Designing a minibinder for a histidine triad protein

The surface this binder covers on the histidine triad (HIT) protein from Pseudomonadota consists of a beta strand, the face of a neighbouring helix, a loop and a short helical turn. The binder, 63 residues long, lays its second strand alongside the target's strand. All structures and outcomes here are computed, so each change in binding is a prediction and none has been measured.

Target sequence: MVPYNSENIFAKILSGEANCIAVYEDEFTLAFMDIMPQTDGHTLVIPKEPAETLFELSEEGLGACTRTLKTVATAVQSAFECPGVMIAQLNGSVAGQTVPHFHFHIIPRYADGSSVRAHGHKMEDTEKLQGFAERIRACL

Starting binder sequence: GNAKEYAVLVIAETPEGNAVVIVGYANEEPTEEDIERVEEAAREFAASKGLKDVKLEVRIFEL

Predicted structure:
Amino acid sequence: MVPYNSENIFAKILSGEANCIAVYEDEFTLAFMDIMPQTDGHTLVIPKEPAETLFELSEEGLGACTRTLKTVATAVQSAFECPGVMIAQLNGSVAGQTVPHFHFHIIPRYADGSSVRAHGHKMEDTEKLQGFAERIRACL
Amino acid sequence: GNAKEYAVLVIAETPEGNAVVIVGYANEEPTEEDIERVEEAAREFAASKGLKDVKLEVRIFEL
Repeated sequence: MVPYNSENIFAKILSGEANCIAVYEDEFTLAFMDIMPQTDGHTLVIPKEPAETLFELSEEGLGACTRTLKTVATAVQSAFECPGVMIAQLNGSVAGQTVPHFHFHIIPRYADGSSVRAHGHKMEDTEKLQGFAERIRACL
Repeated sequence: GNAKEYAVLVIAETPEGNAVVIVGYANEEPTEEDIERVEEAAREFAASKGLKDVKLEVRIFEL
């Protein structure tokens, strides 16, 4: 079991030390725009509970994230009219985890695959992300 | 509409403790076929990430 390091960017978003472009929030979870998206509409779902991976996250926290995930992913698909949505969660750097706070990725996908950007390489324009968030919120 | 929704989470974990999760949703209690479909997706995703010797765990949530 790995101790939780509260210096990560998602912990700072939850504490209010960093801003995010939120699309949904409830007692246990927060969903917000990924600022280095693979595709337009790339959204994250996190538990408010401090857990690095699936293996530290409580059953209650996982259940809450899974419910939020369904709600938000449905809204993303409607907002972007994408034929598919990839939903993934990664545990450990070998599996591709880069932020040590549990998170589900919601990534719109298109048939040709040509719109997918290299993961984590460029920050997206804030005004553009705000517009995407408004579209998602309108589909909730 | 009072149909219950379910989520099927399949965790593919290596002996070293790295893992990926794939999620499938159903509008009724998941059948064995539903679960097998998500299990196959999890194996494929784990392979795409280069994970080896994975073991699968299934968790089902009523939403």

Each trial makes one or more substitutions in the incumbent, the best binder so far, and is judged against it.

1. What does Y25->Q do, where the binder's second-strand tyrosine hydrogen bonds to the backbone of target T66 and rests against target L69 and K70? It is expected to hurt badly, and the starting design stays. The variant cannot be placed reliably on the target, so its contacts are unknown. Glutamine can still form hydrogen bonds, which suggests that the missing ingredient is the ring's broad nonpolar face.

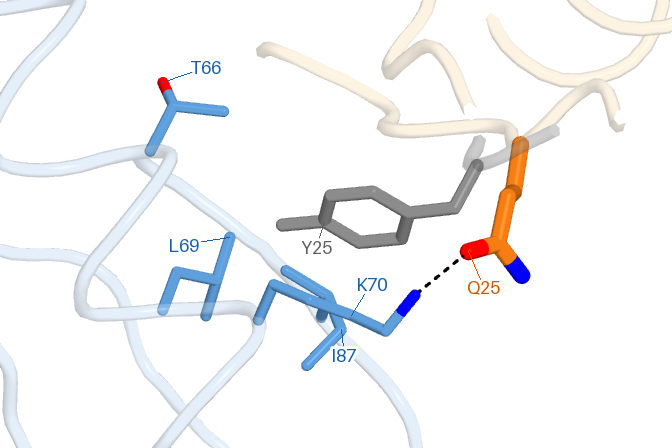
Y25->Q beside target T66, L69, K70 and I87, with the old side chain gray, the new one orange and target residues blue, as in all close-ups. The close-ups each come from a single predicted structure, whose polar contacts are dashed; the text follows the consensus of the predictions, so the two can differ.

2. How does I22->R/K49->E/F61->P fare, given that binder I22 only grazes target I87, K49 leans on target L90, and F61 covers target L62 and G63? The set is expected to hurt greatly and is dropped. No dependable model of the complex emerges. Proline removes a backbone hydrogen bond donor from the binder's third strand and could disturb the sheet, but either change of charge might also contribute.

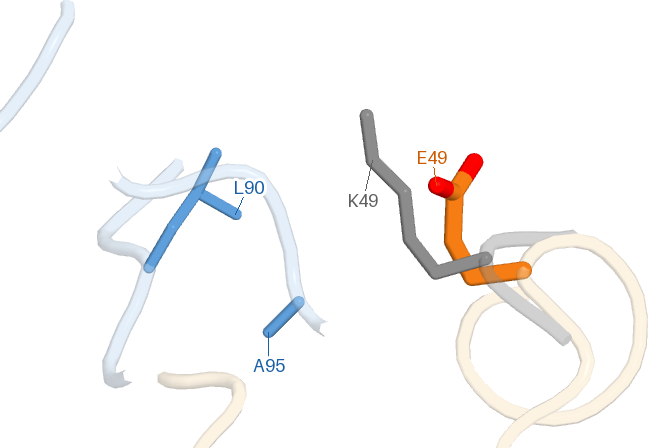
K49->E near target L90 and A95, with the variant laid onto the earlier design's pose.

3. What comes of L9->N/A19->V/F45->Y? Binder L9 touches target L62, A19 fits against target F55 and N91 while its backbone hydrogen bonds to the latter, and F45 reaches from the binder's helix to target A88 and L90. Together the substitutions are expected to hurt severely, and none is kept. The bound arrangement becomes uncertain. Added polarity at 9 and 45, or crowding at 19, could be responsible, and this trial cannot separate them.

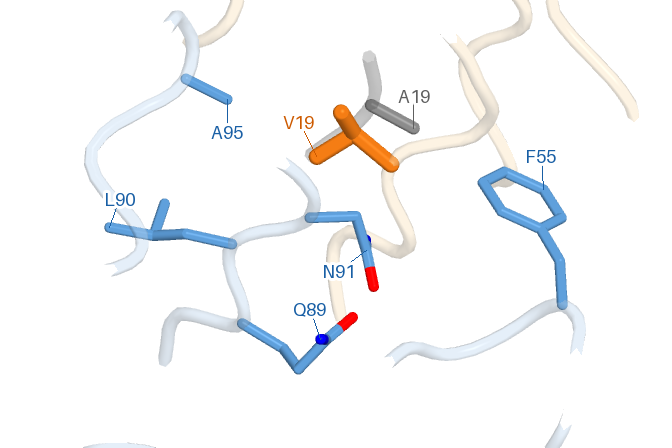
A19->V among target F55, Q89, L90, N91 and A95, overlaid on the earlier design's pose.

4. What about A19->Q/F61->K/L63->W? Binder A19 adjoins target F55 and N91, F61 meets target L62 and G63, and the terminal L63 lies along target T66, R67 and K70. The incumbent stands, as this combination is expected to hurt a great deal. With no trustworthy placement to inspect, extra bulk at 19 or 63 and a charge beside a target leucine all remain possible causes.

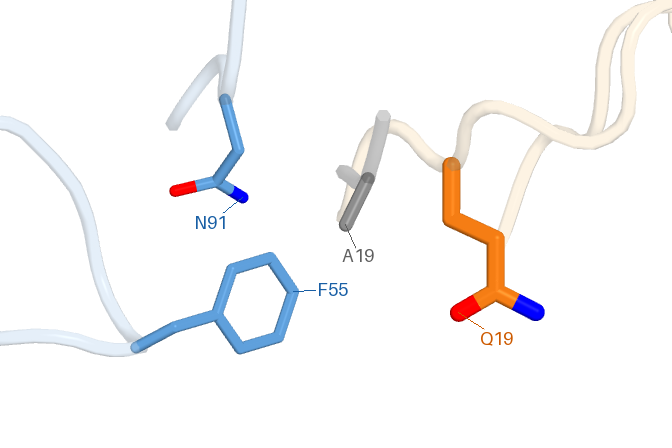
A19->Q beside target F55 and N91.

5. Does N18->T matter, at a second-strand asparagine that touches V94 in the target's helical turn? It is expected to hurt sharply, so asparagine stays. The modelling does not settle on a bound position. Threonine branches right next to the backbone, and may suit the local conformation less well than asparagine, which branches farther out.

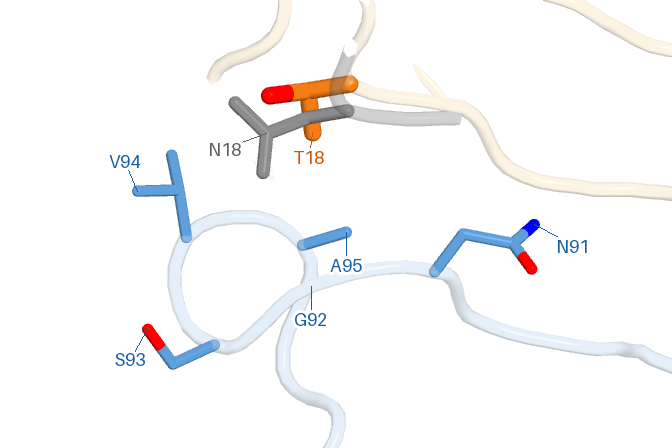
N18->T next to target N91, G92, S93, V94 and A95.

6. What happens with V20->E, where the binder's second-strand valine sits against target L90? The substitution is expected to hurt heavily and is discarded. No convincing complex is predicted. A likely reason is that glutamate would have to shed water to lie against leucine, which offers its charge nothing in return.

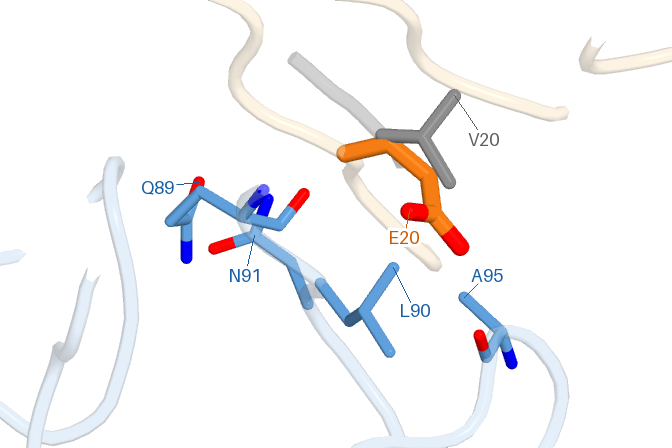
V20->E near target Q89, L90, N91 and A95, superimposed on the earlier design's pose.

7. What is the effect of R43->Y, at an arginine in the binder's helix that has no lasting contact with the target? Predicted binding is essentially unchanged, and the incumbent is retained. Tyrosine finds no steady partner either, which probably explains why exchanging a charge for an aromatic ring counts for so little.

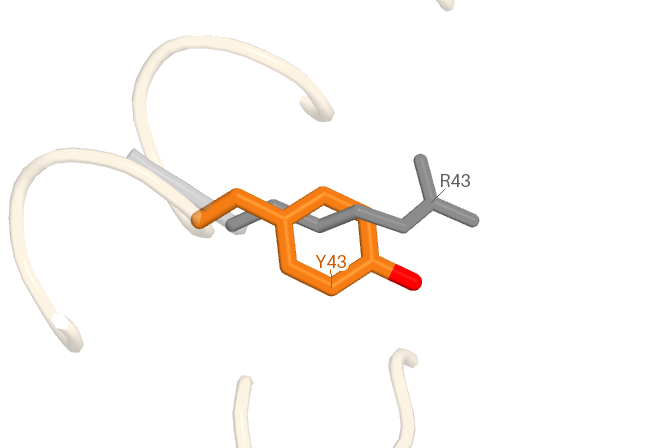
R43->Y, with no target residue close enough to be drawn.

8. How does N18->D play out, at the binder asparagine beside target V94? It is expected to help greatly, and this variant becomes the incumbent. Aspartate keeps the contact with target V94. Elsewhere, binder V23 gains a backbone hydrogen bond with target I87, while binder Y25 loses its packing against target L69. Unlike threonine, aspartate preserves asparagine's shape, and the longer pairing between strands may contribute, although the contacts do not reveal what the negative charge adds.

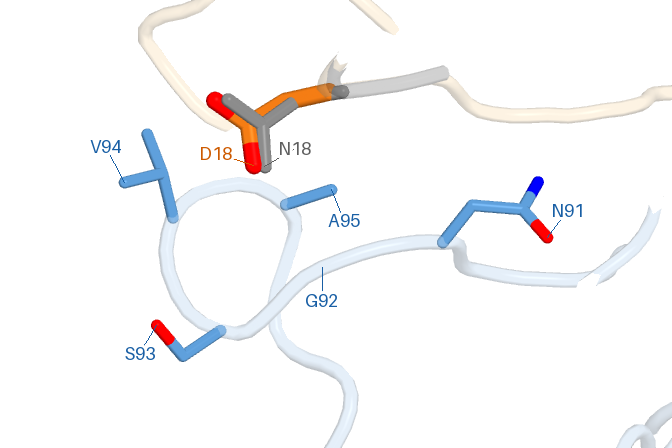
N18->D alongside target N91, G92, S93, V94 and A95.

9. What follows from V21->S, when the binder's valine both nestles against target Q89 and pairs with it backbone to backbone? This is expected to hurt badly, so valine remains. The variant has no well-defined position on the target. Serine could make the same backbone bond, but it is smaller, more polar and less inclined to form a strand, so the pairing may depend on support from the side chain.

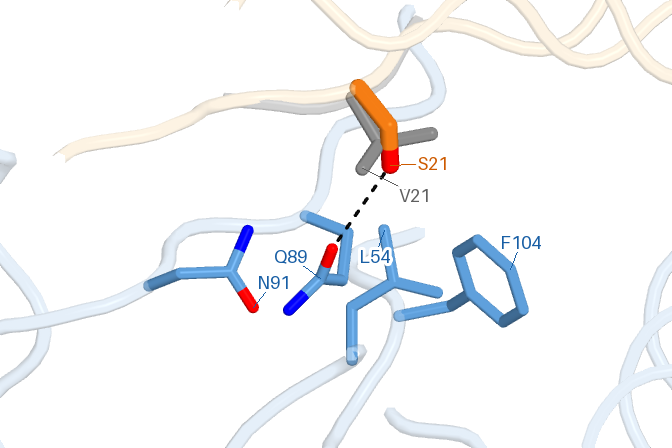
V21->S with target L54, Q89, N91 and F104.

10. Where does E13->R lead, reversing the charge of a first-strand binder residue that lies against target F55? It is expected to hurt, and glutamate is kept. Arginine still touches target F55, and binder Y25 regains target L69, but binder I22 comes away from target A88 and the backbone bond between binder V23 and target I87 disappears. The cost may therefore come from a looser fit along the paired strands.

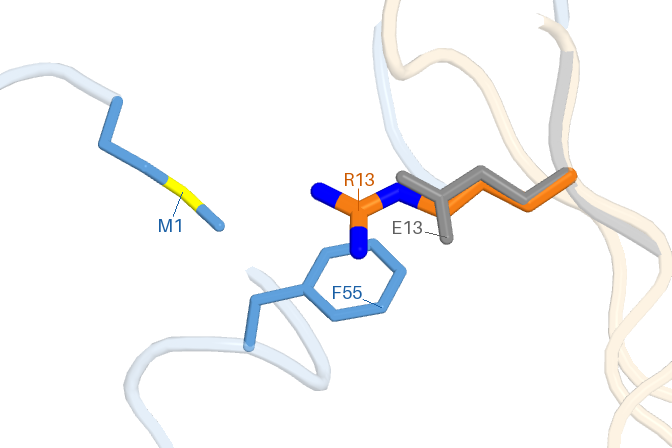
E13->R near target M1 and F55.

11. How much difference does I11->V make, where the binder's first-strand isoleucine meets L54 in the target's loop? It is expected to hurt a great deal and is not carried forward. Valine still reaches target L54, so the contacts alone do not explain the result. Perhaps the loss of a single carbon leaves a gap in a snug hydrophobic fit.

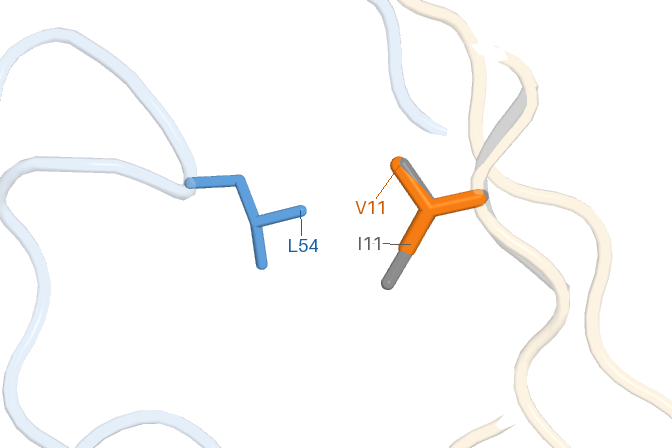
I11->V against target L54.

12. And I11->V/E13->L/F45->I, given that binder I11 touches target L54, E13 touches target F55, and F45 now spans target M86, A88 and L90? The trio is expected to hurt severely, leaving the incumbent in place. The way it would dock is unresolved. Since I11->V is damaging by itself, the result says little about leucine at 13 or isoleucine at 45.

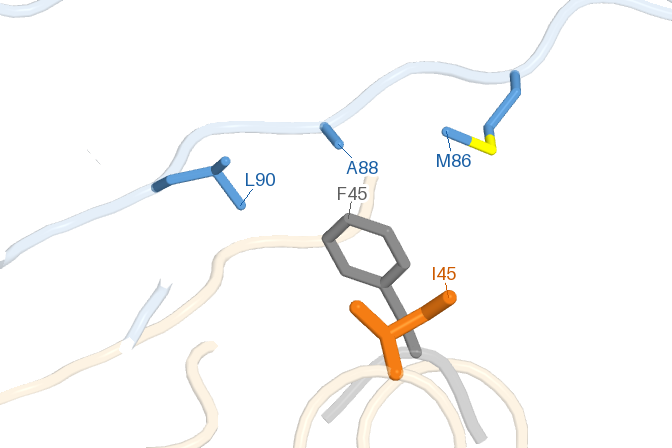
F45->I facing target M86, A88 and L90.

13. What does D18->N/Y25->F/F61->I bring? Binder D18 touches target V94, Y25 hydrogen bonds to the target backbone at T66 and K70 and lies against target K70 and I87, and F61 covers target L62 and G63. The combination is expected to help, and all three substitutions enter the new incumbent. Binder N18 still meets target V94. F25 gives up the hydrogen bonds and sits against target L69, K70 and I87, while I61 contacts target L62 and T66. Because the return to asparagine undoes an earlier gain, better nonpolar packing on the target helix is a plausible source of the benefit, though neither F25 nor I61 can be credited alone.

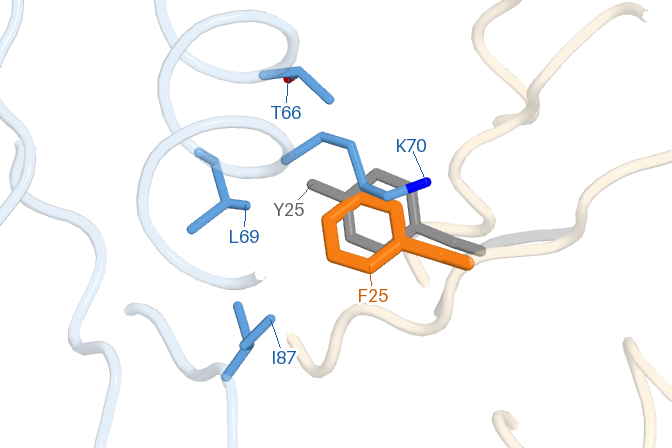
Y25->F among target T66, L69, K70 and I87.

14. How does the binder respond to L63->K, at the terminal leucine that rests on target T66, R67 and K70? The substitution is expected to hurt greatly, and leucine stays. No reliable bound structure results. Lysine would bring a positive charge up to the target's arginine and lysine, so repulsion and lost nonpolar packing are both reasonable explanations.

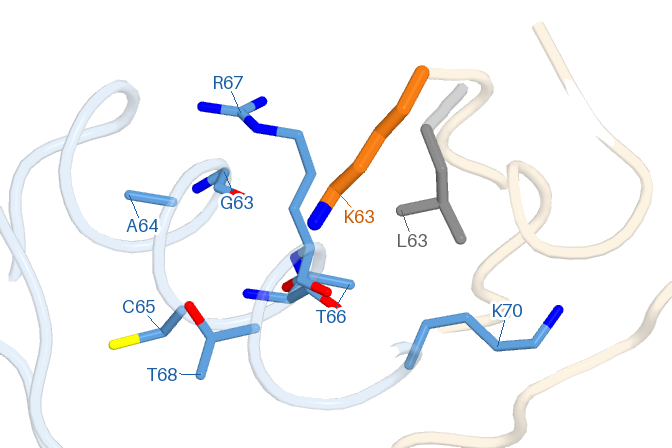
L63->K by target T66, R67, K70 and their neighbours, laid onto the earlier design's pose.

15. What about R59->K, where the binder's third-strand arginine forms a salt bridge with target E59? It is expected to make little difference, and the incumbent keeps arginine. Lysine forms the same bridge, suggesting that either positive side chain serves here.

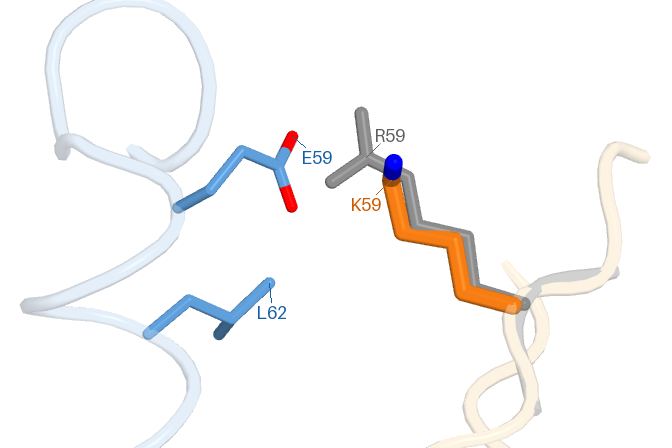
R59->K with target E59 and L62.

16. Does E28->R change anything, in a binder loop position with no persistent target contact? It is expected to help, and the variant takes over as incumbent. Arginine makes no steady contact either, so the interface offers no direct explanation. An effect on the loop itself or on longer-range electrostatics is possible.

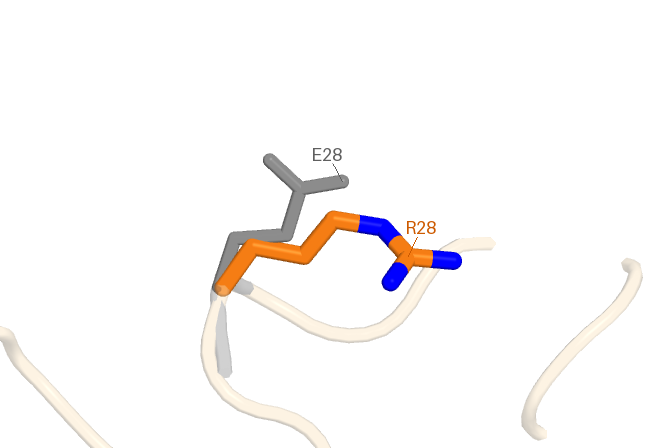
E28->R, with no target residue near enough to appear.

The best design overall is the variant from trial 16. It differs from the start by Y25->F/E28->R/F61->I and is predicted to bind far better.

Final binder sequence: GNAKEYAVLVIAETPEGNAVVIVGFANREPTEEDIERVEEAAREFAASKGLKDVKLEVRIIEL

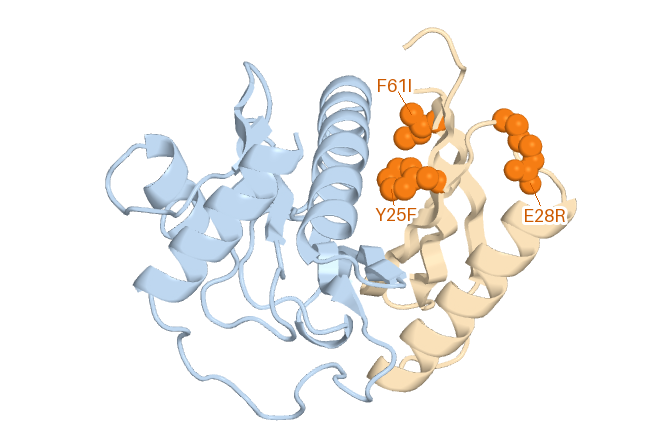
The whole final complex, with the target pale blue, the binder pale orange and the side chains that differ from the start as orange spheres.

What does this target want from a binder? The predictions favor a strand that pairs with the target's own, with backbone hydrogen bonds from binder A19, V21 and V23 to target N91, Q89 and I87. Nonpolar side chains surround that pairing: valines at binder positions 20 and 21, isoleucine at 11 against target L54, and F45 across the target strand. Position 18 suits asparagine or aspartate, with aspartate ahead in the only direct comparison. Alanine at 19 and phenylalanine at 45 persist, but their replacements are tried only in combinations.

Along the target helix, the favored binder has an aromatic ring at 25, whose hydroxyl appears dispensable, and aliphatic side chains at 9, 61 and 63. Binder E5 forms a salt bridge with target K70, and either arginine or lysine at 59 pairs with target E59. Away from the contacts, arginine is preferred to glutamate at 28. The predictions argue against glutamate at 20, serine at 21, glutamine at 25 and lysine at 63, all of which put polar groups where nonpolar packing stood, and also against arginine at 13, threonine at 18 and shortening the side chain at 11.